Biochemist: Let's start with the surface this binder covers. The target is a phage head-tail adaptor from Cellulosilyticum, possibly just one domain of it. The binder, a 77-residue minibinder, lies across exposed strands and neighbouring loops, a surface that mixes greasy patches, tyrosines and charged side chains. Here are the two starting chains.
Target sequence: MRYIKFTLEQLVRVQDALGQWKESWEPIQDISVATSSKLYSTVTDDAVYRKYAPTGITMFKGFEKRGTYRILNNDITYEVQSFNTDSRITQLLLKEVVMSE
Starting binder: QNLRARFNSPKGRWLLNFVEDFFEQGGGSEEAAIAYLRALFRQMAEDEGEDDEDEVDDLVDDYADDLVEVVDALLAQ

Computed backbone of the complex, before any changes:
């Protein structure tokens, strides 16, 4: 298990030159996460990719309660489904985002 | 497979993958698994600028019973 660096991004609303509101991912900082994202496919006749939802732990505690976040590096992007900062270790529920499909 | 249903909490899911990685690296005992977890938590604490072994011990204690349960379940397969 590796404790590796990701870019933390927060979803923000920005107004474009035409006055239209757009959502944008704004980089906040780098954080380190020990992720348990090994995904195993069980293939059957009705094969659905039944993926074990990835999870992570981190020492970072700067998540805003109402904020929407993702973490990414060159290899993988995770949407942060939930975060729990009540203890010394923050527990993350993650969802892999397939950006290149 | 039944292990994923048994260890389906966020902590349990994380621990299952942690122990599978530990076994892939040649681990095979509860004591060695605890040492592997401690090394990870020490690295995490050092990266955050905290070098307090009592803090690392507390983190390990929070996870140790669940870790041992996962190790024993995988060894029983």
């Amino acid at each position: 298990m590796r404790y590796i660096k990701f870019t933390l991004e927060q979803l923000v609303r920005v107004q474009d030159a035409l006055g239209q509101w757009k959502e944008s991912w704004e980089p906040i900082q780098d954080i380190s996460v020990a992720t348990s994202s090994k995904l195993y496919s069980t293939v059957t006749d009705d094969a659905v990719y039944r993926k074990y939802a990835p999870t992570g732990i981190t020492m970072f505690k700067g998540f805003e309660k109402r904020g929407t976040y993702r973490i990414l590096n060159n290899d993988i992007t995770y949407e942060v489904q939930s975060f729990n900062t009540d203890s010394r270790i923050t527990q993350l529920l993650l969802k892999e985002v397939v950006m290149s499909e | 497979q039944n292990l994923r249903a048994r260890f389906n909490s966020p902590k349990g899911r994380w621990l299952l993958n942690f122990v599978e990685d530990f076994f892939e690296q040649g681990g095979g005992s509860e004591e060695a698994a605890i040492a592997y977890l401690r090394a990870l938590f020490r690295q995490m604490a050092e990266d955050e600028g905290e070098d307090d072994e009592d803090e690392v011990d507390d983190l390990v204690d929070d996870y140790a019973d669940d870790l041992v349960e996962v190790v024993d379940a995988l060894l029983a397969q």

Structural biologist: Every structure and every verdict on binding we discuss is computed; none comes from an experiment. In the starting model, the binder's first helix does much of the work. Its Trp14 lies against the target's Met1, Thr55, Gly56 and Ile57, while its Glu24 pairs with the target's Lys38. From helix 2, Leu40, Phe41 and Met44 cover the target's Ala34, Ile57, Ile89 and Tyr3. From helix 3, Glu55 forms a salt bridge with the target's Arg88. This is the best design so far until something outscores it.

Biochemist: Trial 1 is phenylalanine 7 to leucine, in the loop before helix 1. What happens?

Structural biologist: It is predicted to be neutral, so the starting design stays in place. Neither Phe7 nor Leu7 holds a steady contact with the target. Swapping one hydrophobic side chain for another away from the interface probably changes little that the target can feel.

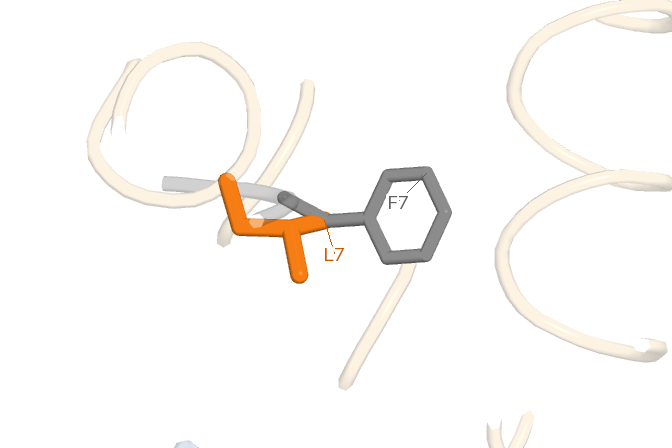
Trial 1, phenylalanine 7 to leucine: the old side chain is gray and the new one orange, with no target residue (blue) close enough to be drawn. Throughout, dashed lines are the polar contacts of just the one model drawn; the discussion ignores those that don't recur across predictions.

Biochemist: Trial 2 is glutamate 24 to aspartate, on helix 1.

Structural biologist: The predicted affinity is essentially unchanged, and the mutation is not carried forward. Glu24 pairs with the target's Lys38, and so does Asp24. The likely reason is that the negative charge is kept, even though the side chain is shorter. Nearby, the binder's Asn17 trades packing on the target's Ser36 for a hydrogen bond to Thr55.

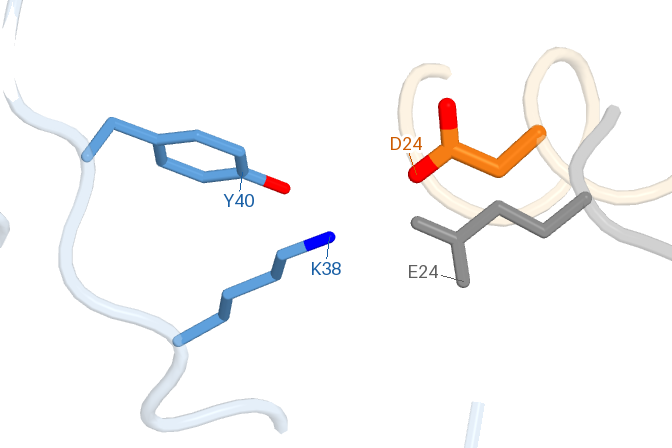
Trial 2, glutamate 24 to aspartate, shown with the target's Lys38 and Tyr40.

Biochemist: Trial 3 is glutamate 50 to tryptophan, in the loop between helices 2 and 3.

Structural biologist: This one is predicted to be beneficial, and it becomes the best design so far. Glu50 has no steady partner on the target, whereas Trp50 lies against the target's Met59. A plausible reason is that a large aromatic side chain gives hydrophobic Met59 a partner that a charged glutamate does not. Contacts also shift elsewhere: the binder's Asp21 gains packing on Met1, while Pro10 loses Leu93.

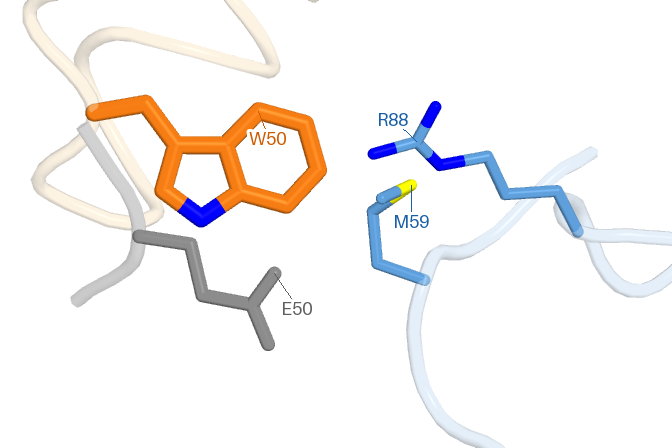
Trial 3, glutamate 50 to tryptophan, shown with the target's Met59 and Arg88.

Biochemist: Trial 4 pairs leucine 40 to threonine with phenylalanine 41 to leucine, both on helix 2.

Structural biologist: Together they are predicted to be strongly deleterious, so Leu40 and Phe41 stay. Before the change, Leu40 covers the target's Ala34, and Phe41 covers Ile57 and Ile89. Afterwards the model cannot place the binder reliably, so no new contacts can be read. Both mutations reduce side-chain bulk, and threonine is also more polar, which may weaken a hydrophobic part of the interface. The trial cannot say which mutation matters more.

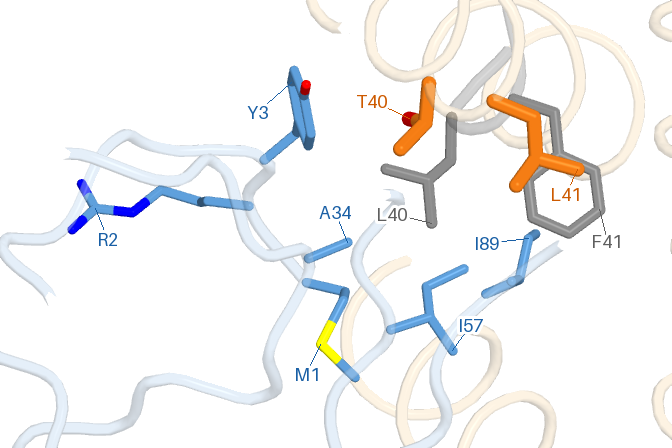
Trial 4, leucine 40 to threonine and phenylalanine 41 to leucine, shown with the target's Met1, Arg2, Tyr3, Ala34, Ile57 and Ile89.

Biochemist: Trial 5 is tryptophan 14 to tyrosine, on helix 1.

Structural biologist: The modelled interaction gets much weaker, and Trp14 is kept. Trp14 packs on the target's Met1, Thr55, Gly56 and Ile57, and its side chain hydrogen-bonds to the backbone of Ala34. Tyr14 still touches Thr55, Gly56 and Ile57 and adds Ser36, but it loses Met1 and the bond to Ala34. Tyrosine's smaller ring system probably fills this site less well. The binder's Asp21 also loses its contacts with Met1.

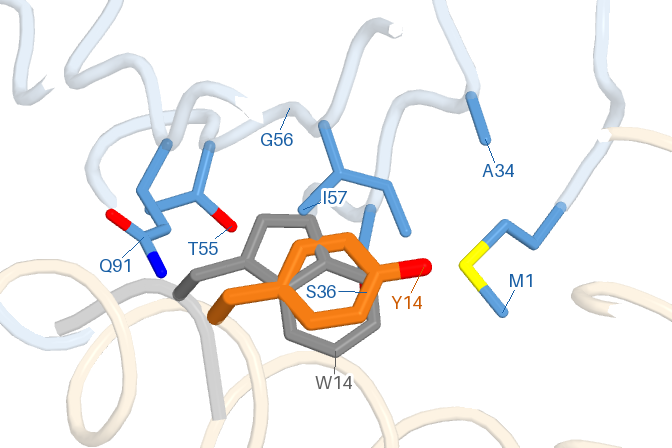
Trial 5, tryptophan 14 to tyrosine, shown with the target's Met1, Ala34, Ser36, Thr55, Gly56, Ile57 and Gln91.

Biochemist: Trial 6 is glutamine 1 to serine, at the very start of the binder.

Structural biologist: It is predicted to be harmless but no improvement, so the best design so far is unchanged. Neither side chain makes a steady contact with the target, which probably explains the flat result. The binder's Asp21 loses its packing on Met1 in this model, without a visible penalty.

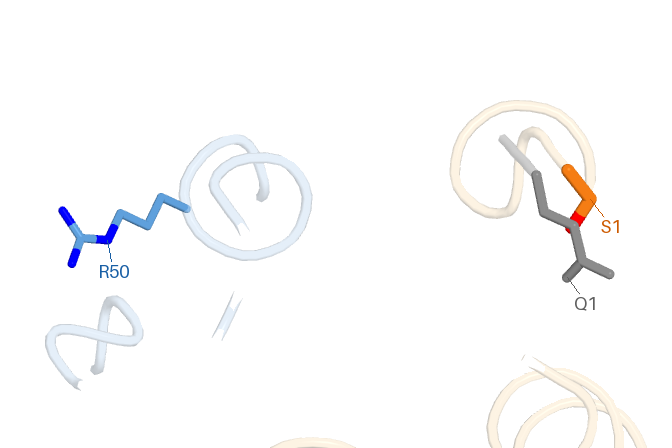
Trial 6, glutamine 1 to serine, shown with the target's Arg50.

Biochemist: Trial 7 combines glutamine 25 to tyrosine, at the end of helix 1, with glutamine 43 to histidine on helix 2.

Structural biologist: The pair scores far below the best design so far and is dropped. Gln25 only grazes the target's Met1, and Tyr25 finds no steady contact. Gln43 hydrogen-bonds through its side chain to the backbone of Tyr3; His43 packs on Tyr3 instead. Losing that polar link may contribute, but the two mutations are not separated, and the contacts alone do not account for so large a drop.

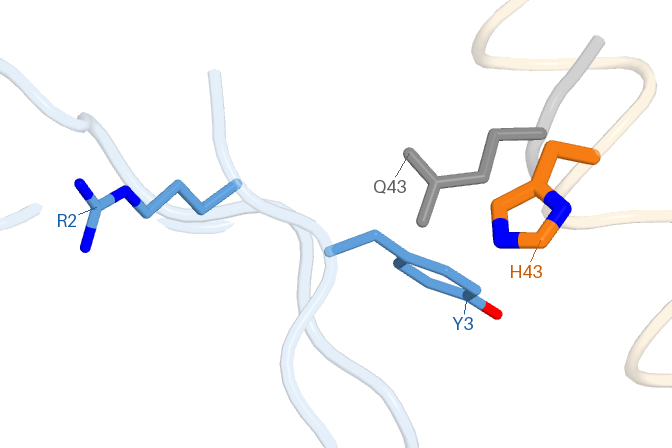
Trial 7, showing glutamine 43 to histidine with the target's Arg2 and Tyr3.

Biochemist: Trial 8 is lysine 11 to arginine, near the start of helix 1.

Structural biologist: Predicted affinity is higher, and Arg11 joins Trp50 in the best design so far. Lys11 makes only slight contact with the target's Gln91, while Arg11 forms a salt bridge with Asp86. That new pairing of opposite charges is the likeliest reason. There are costs: the binder's Asp62 now sits near Asp86, a like charge, and Trp14 loses its bond to Ala34. That bond is therefore unlikely to be what decides trial 5.

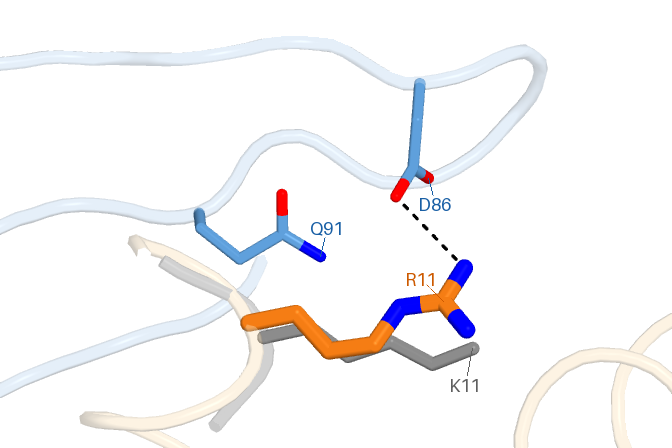
Trial 8, lysine 11 to arginine, shown with the target's Asp86 and Gln91.

Biochemist: Trial 9 joins glutamate 20 to valine on helix 1 with leucine 40 to tyrosine on helix 2.

Structural biologist: This combination is predicted to be severely harmful, and neither mutation is kept. Glu20 packs on the target's Tyr40 and Tyr52 and hydrogen-bonds to Tyr52; Leu40 covers Ala34. The new model has no dependable placement, so it cannot show what replaces those contacts. Tyrosine may be too bulky beside Ala34, but the trial does not isolate it from the change at position 20.

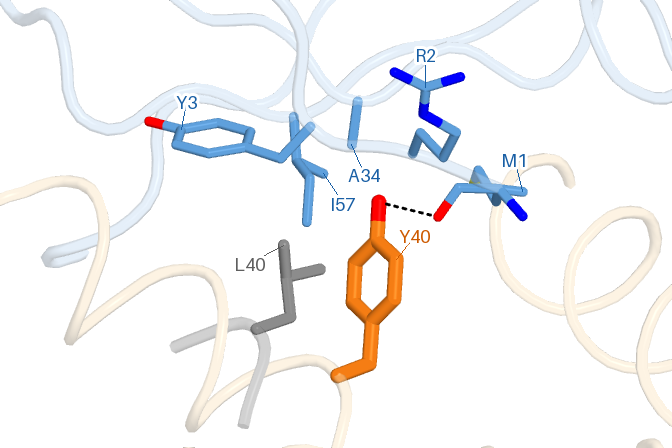
Trial 9, showing leucine 40 to tyrosine with the target's Met1, Arg2, Tyr3, Ala34 and Ile57.

Biochemist: Trial 10 is asparagine 17 to glutamate, on helix 1.

Structural biologist: It is predicted to be strongly deleterious, so Asn17 remains. The asparagine side chain hydrogen-bonds to the target's Thr55 and to the backbone of Ala53, and it packs on Ser36. Glu17 keeps only the Ser36 contact. A longer, charged side chain probably cannot stand in for the compact, neutral amide here. Trp14 regains its bond to Ala34, but that does not rescue the score.

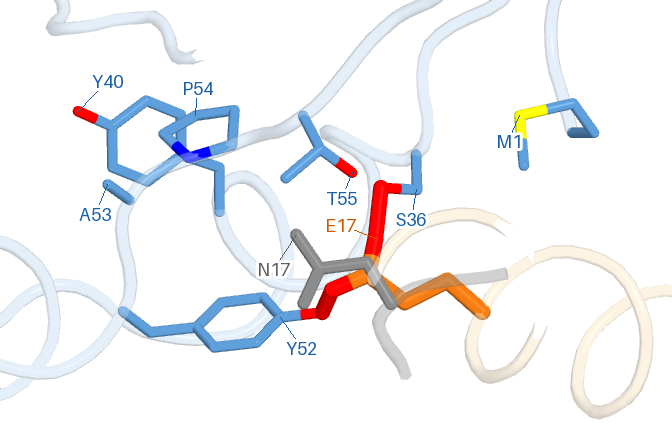
Trial 10, asparagine 17 to glutamate, shown with the target's Met1, Ser36, Tyr40, Tyr52, Ala53, Pro54 and Thr55.

Biochemist: Trial 11 is leucine 16 to valine, also on helix 1.

Structural biologist: The score barely moves, and Leu16 stays. Leu16 packs on the target's Tyr52; the smaller Val16 has no steady contact. The binder's Glu20 also loses its hydrogen bond to Tyr52. The flat result suggests that neither contact contributes much to the prediction.

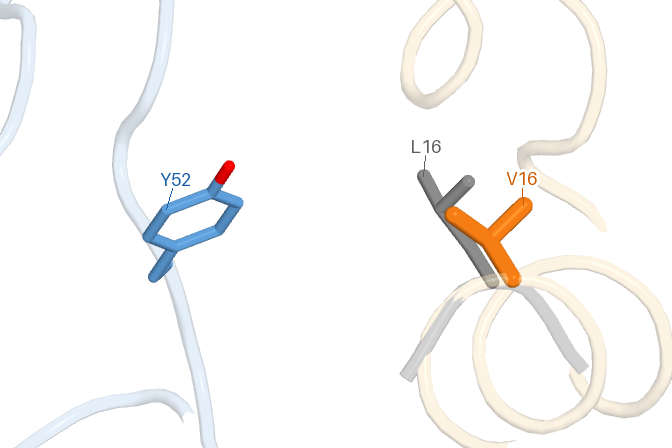
Trial 11, leucine 16 to valine, shown with the target's Tyr52.

Biochemist: Trial 12 sets phenylalanine 18 to leucine, on helix 1, alongside glutamate 55 to tyrosine, on helix 3.

Structural biologist: Predicted affinity is much lower, and both original residues are retained. Leu18 still packs on the target's Met1, as Phe18 does. At position 55, the salt bridge with Arg88 gives way to tyrosine packing on Met59 and Arg88. Losing the negative charge may hurt, although the binder's Asp58 picks up a salt bridge with Arg88. Trp50 also loses Met59. The blame cannot be divided between the two mutations.

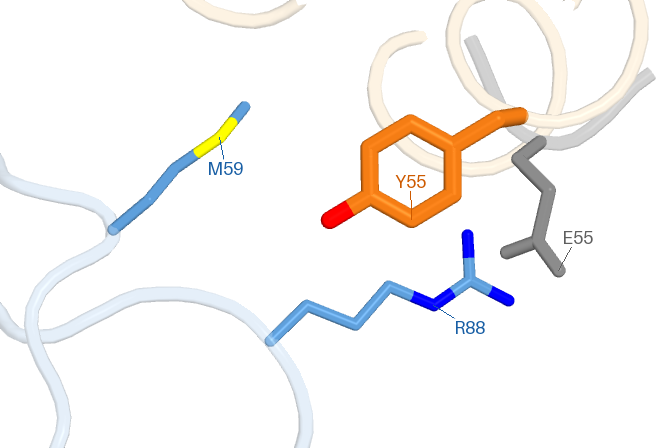
Trial 12, showing glutamate 55 to tyrosine with the target's Met59 and Arg88.

Biochemist: Trial 13 is aspartate 21 to glutamate, on helix 1.

Structural biologist: It is predicted to be neutral, and Asp21 is kept. Both side chains hydrogen-bond to the backbone of the target's Met1 and pack on that residue; only the contact with Tyr40 disappears. Keeping the acidic group probably preserves what matters here.

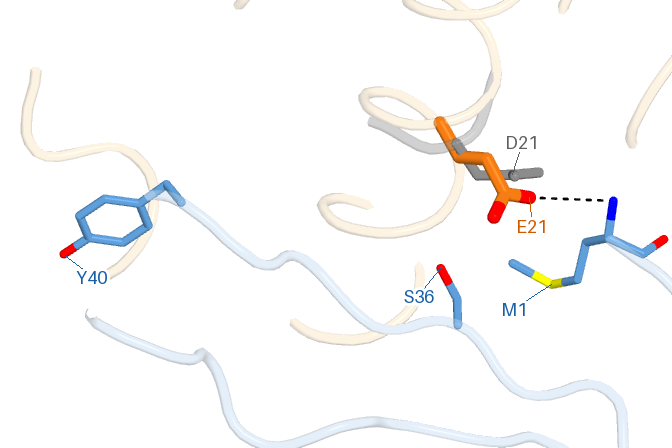
Trial 13, aspartate 21 to glutamate, shown with the target's Met1, Ser36 and Tyr40.

Biochemist: Trial 14 is glutamate 20 to methionine, this time with no other mutation.

Structural biologist: The modelled interaction is neither stronger nor weaker to any meaningful degree, so Glu20 stays. Its contacts with the target's Tyr40 and Tyr52 vanish, and Met20 makes no steady ones. Those contacts therefore seem to carry little weight in the prediction.

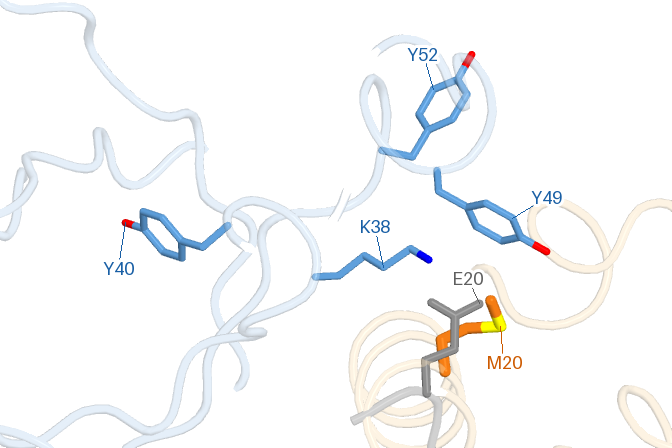
Trial 14, glutamate 20 to methionine, shown with the target's Lys38, Tyr40, Tyr49 and Tyr52.

Biochemist: Trial 15 puts another side chain there: glutamate 20 to tyrosine.

Structural biologist: Again the prediction is level with the best design so far, which does not change. Tyr20 packs on the target's Tyr52 but gives up Tyr40 and the hydrogen bond. Aromatic contact probably offsets what is lost, at a position that already looks tolerant.

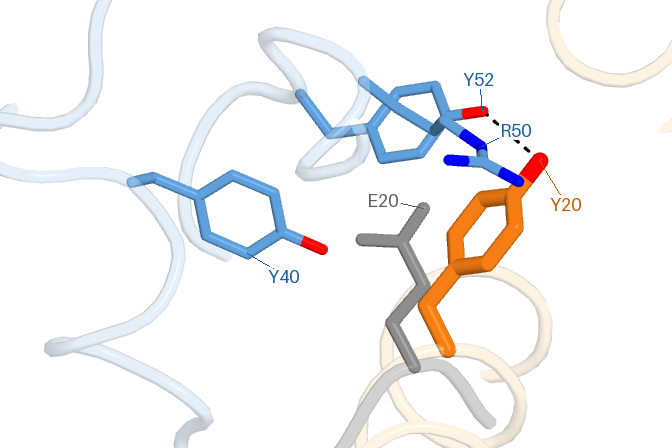
Trial 15, glutamate 20 to tyrosine, shown with the target's Tyr40, Arg50 and Tyr52.

Biochemist: Trial 16 couples arginine 4 to glutamate, in the opening loop, with glutamate 20 to aspartate on helix 1.

Structural biologist: The pair scores above the best design so far and replaces it. Arg4 packs on the target's Lys51 and Tyr52 and hydrogen-bonds to the backbone of Lys51. Glu4 keeps Tyr52 and bonds to the backbone of Ala53 instead. Asp20 gains a salt bridge with Lys51 while still packing on Tyr52. Placing acids rather than an arginine near Lys51 probably improves the charge match, but the gain belongs to the pair.

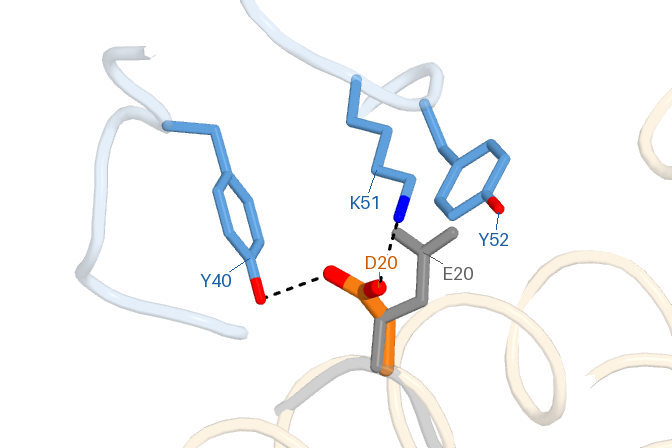
Trial 16, showing glutamate 20 to aspartate with the target's Tyr40, Lys51 and Tyr52.

Biochemist: So which design finishes on top?

Structural biologist: The one from trial 16, carrying Glu4, Arg11, Asp20 and Trp50. It is predicted to bind far better than the starting design, though whether it binds at all is unknown.
Final binder: QNLEARFNSPRGRWLLNFVDDFFEQGGGSEEAAIAYLRALFRQMAEDEGWDDEDEVDDLVDDYADDLVEVVDALLAQ

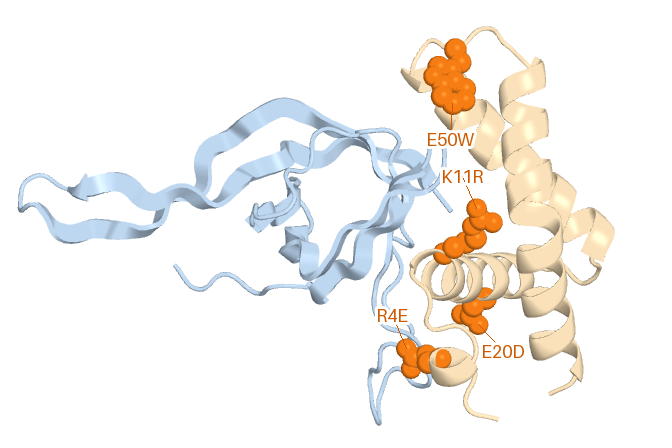
The whole final complex, with the target pale blue, the binder pale orange, and the side chains that differ from the start as orange spheres.

Biochemist: What, then, does this target want from a binder?

Structural biologist: The predictions favor a large aromatic at binder position 14, where tryptophan outscores tyrosine against the target's Met1, Thr55, Gly56 and Ile57. They favor a compact, neutral amide at position 17, facing Thr55 and Ala53, and disfavor glutamate there. Tryptophan at position 50 suits Met59.

Biochemist: And the charges?

Structural biologist: They favor arginine at position 11 to meet Asp86, and an acid at position 24 for Lys38. An acid also serves at position 21, beside Met1. Glutamate at 4 with aspartate at 20 suits the Lys51 region as a pair; position 20 alone tolerates methionine or tyrosine. Glutamate at 55 looks worth keeping for Arg88, though its test came with another mutation.

Biochemist: What should a designer avoid?

Structural biologist: Be wary of disturbing Leu40 and Phe41, which cover Ala34, Ile57 and Ile89: both trials that touch this patch fail badly in the predictions, though always with paired mutations. Gln43 calls for similar caution. Positions 1, 7 and 16 tolerate the modest changes tried, so they offer less to gain than matching a charge or covering an exposed hydrophobic residue.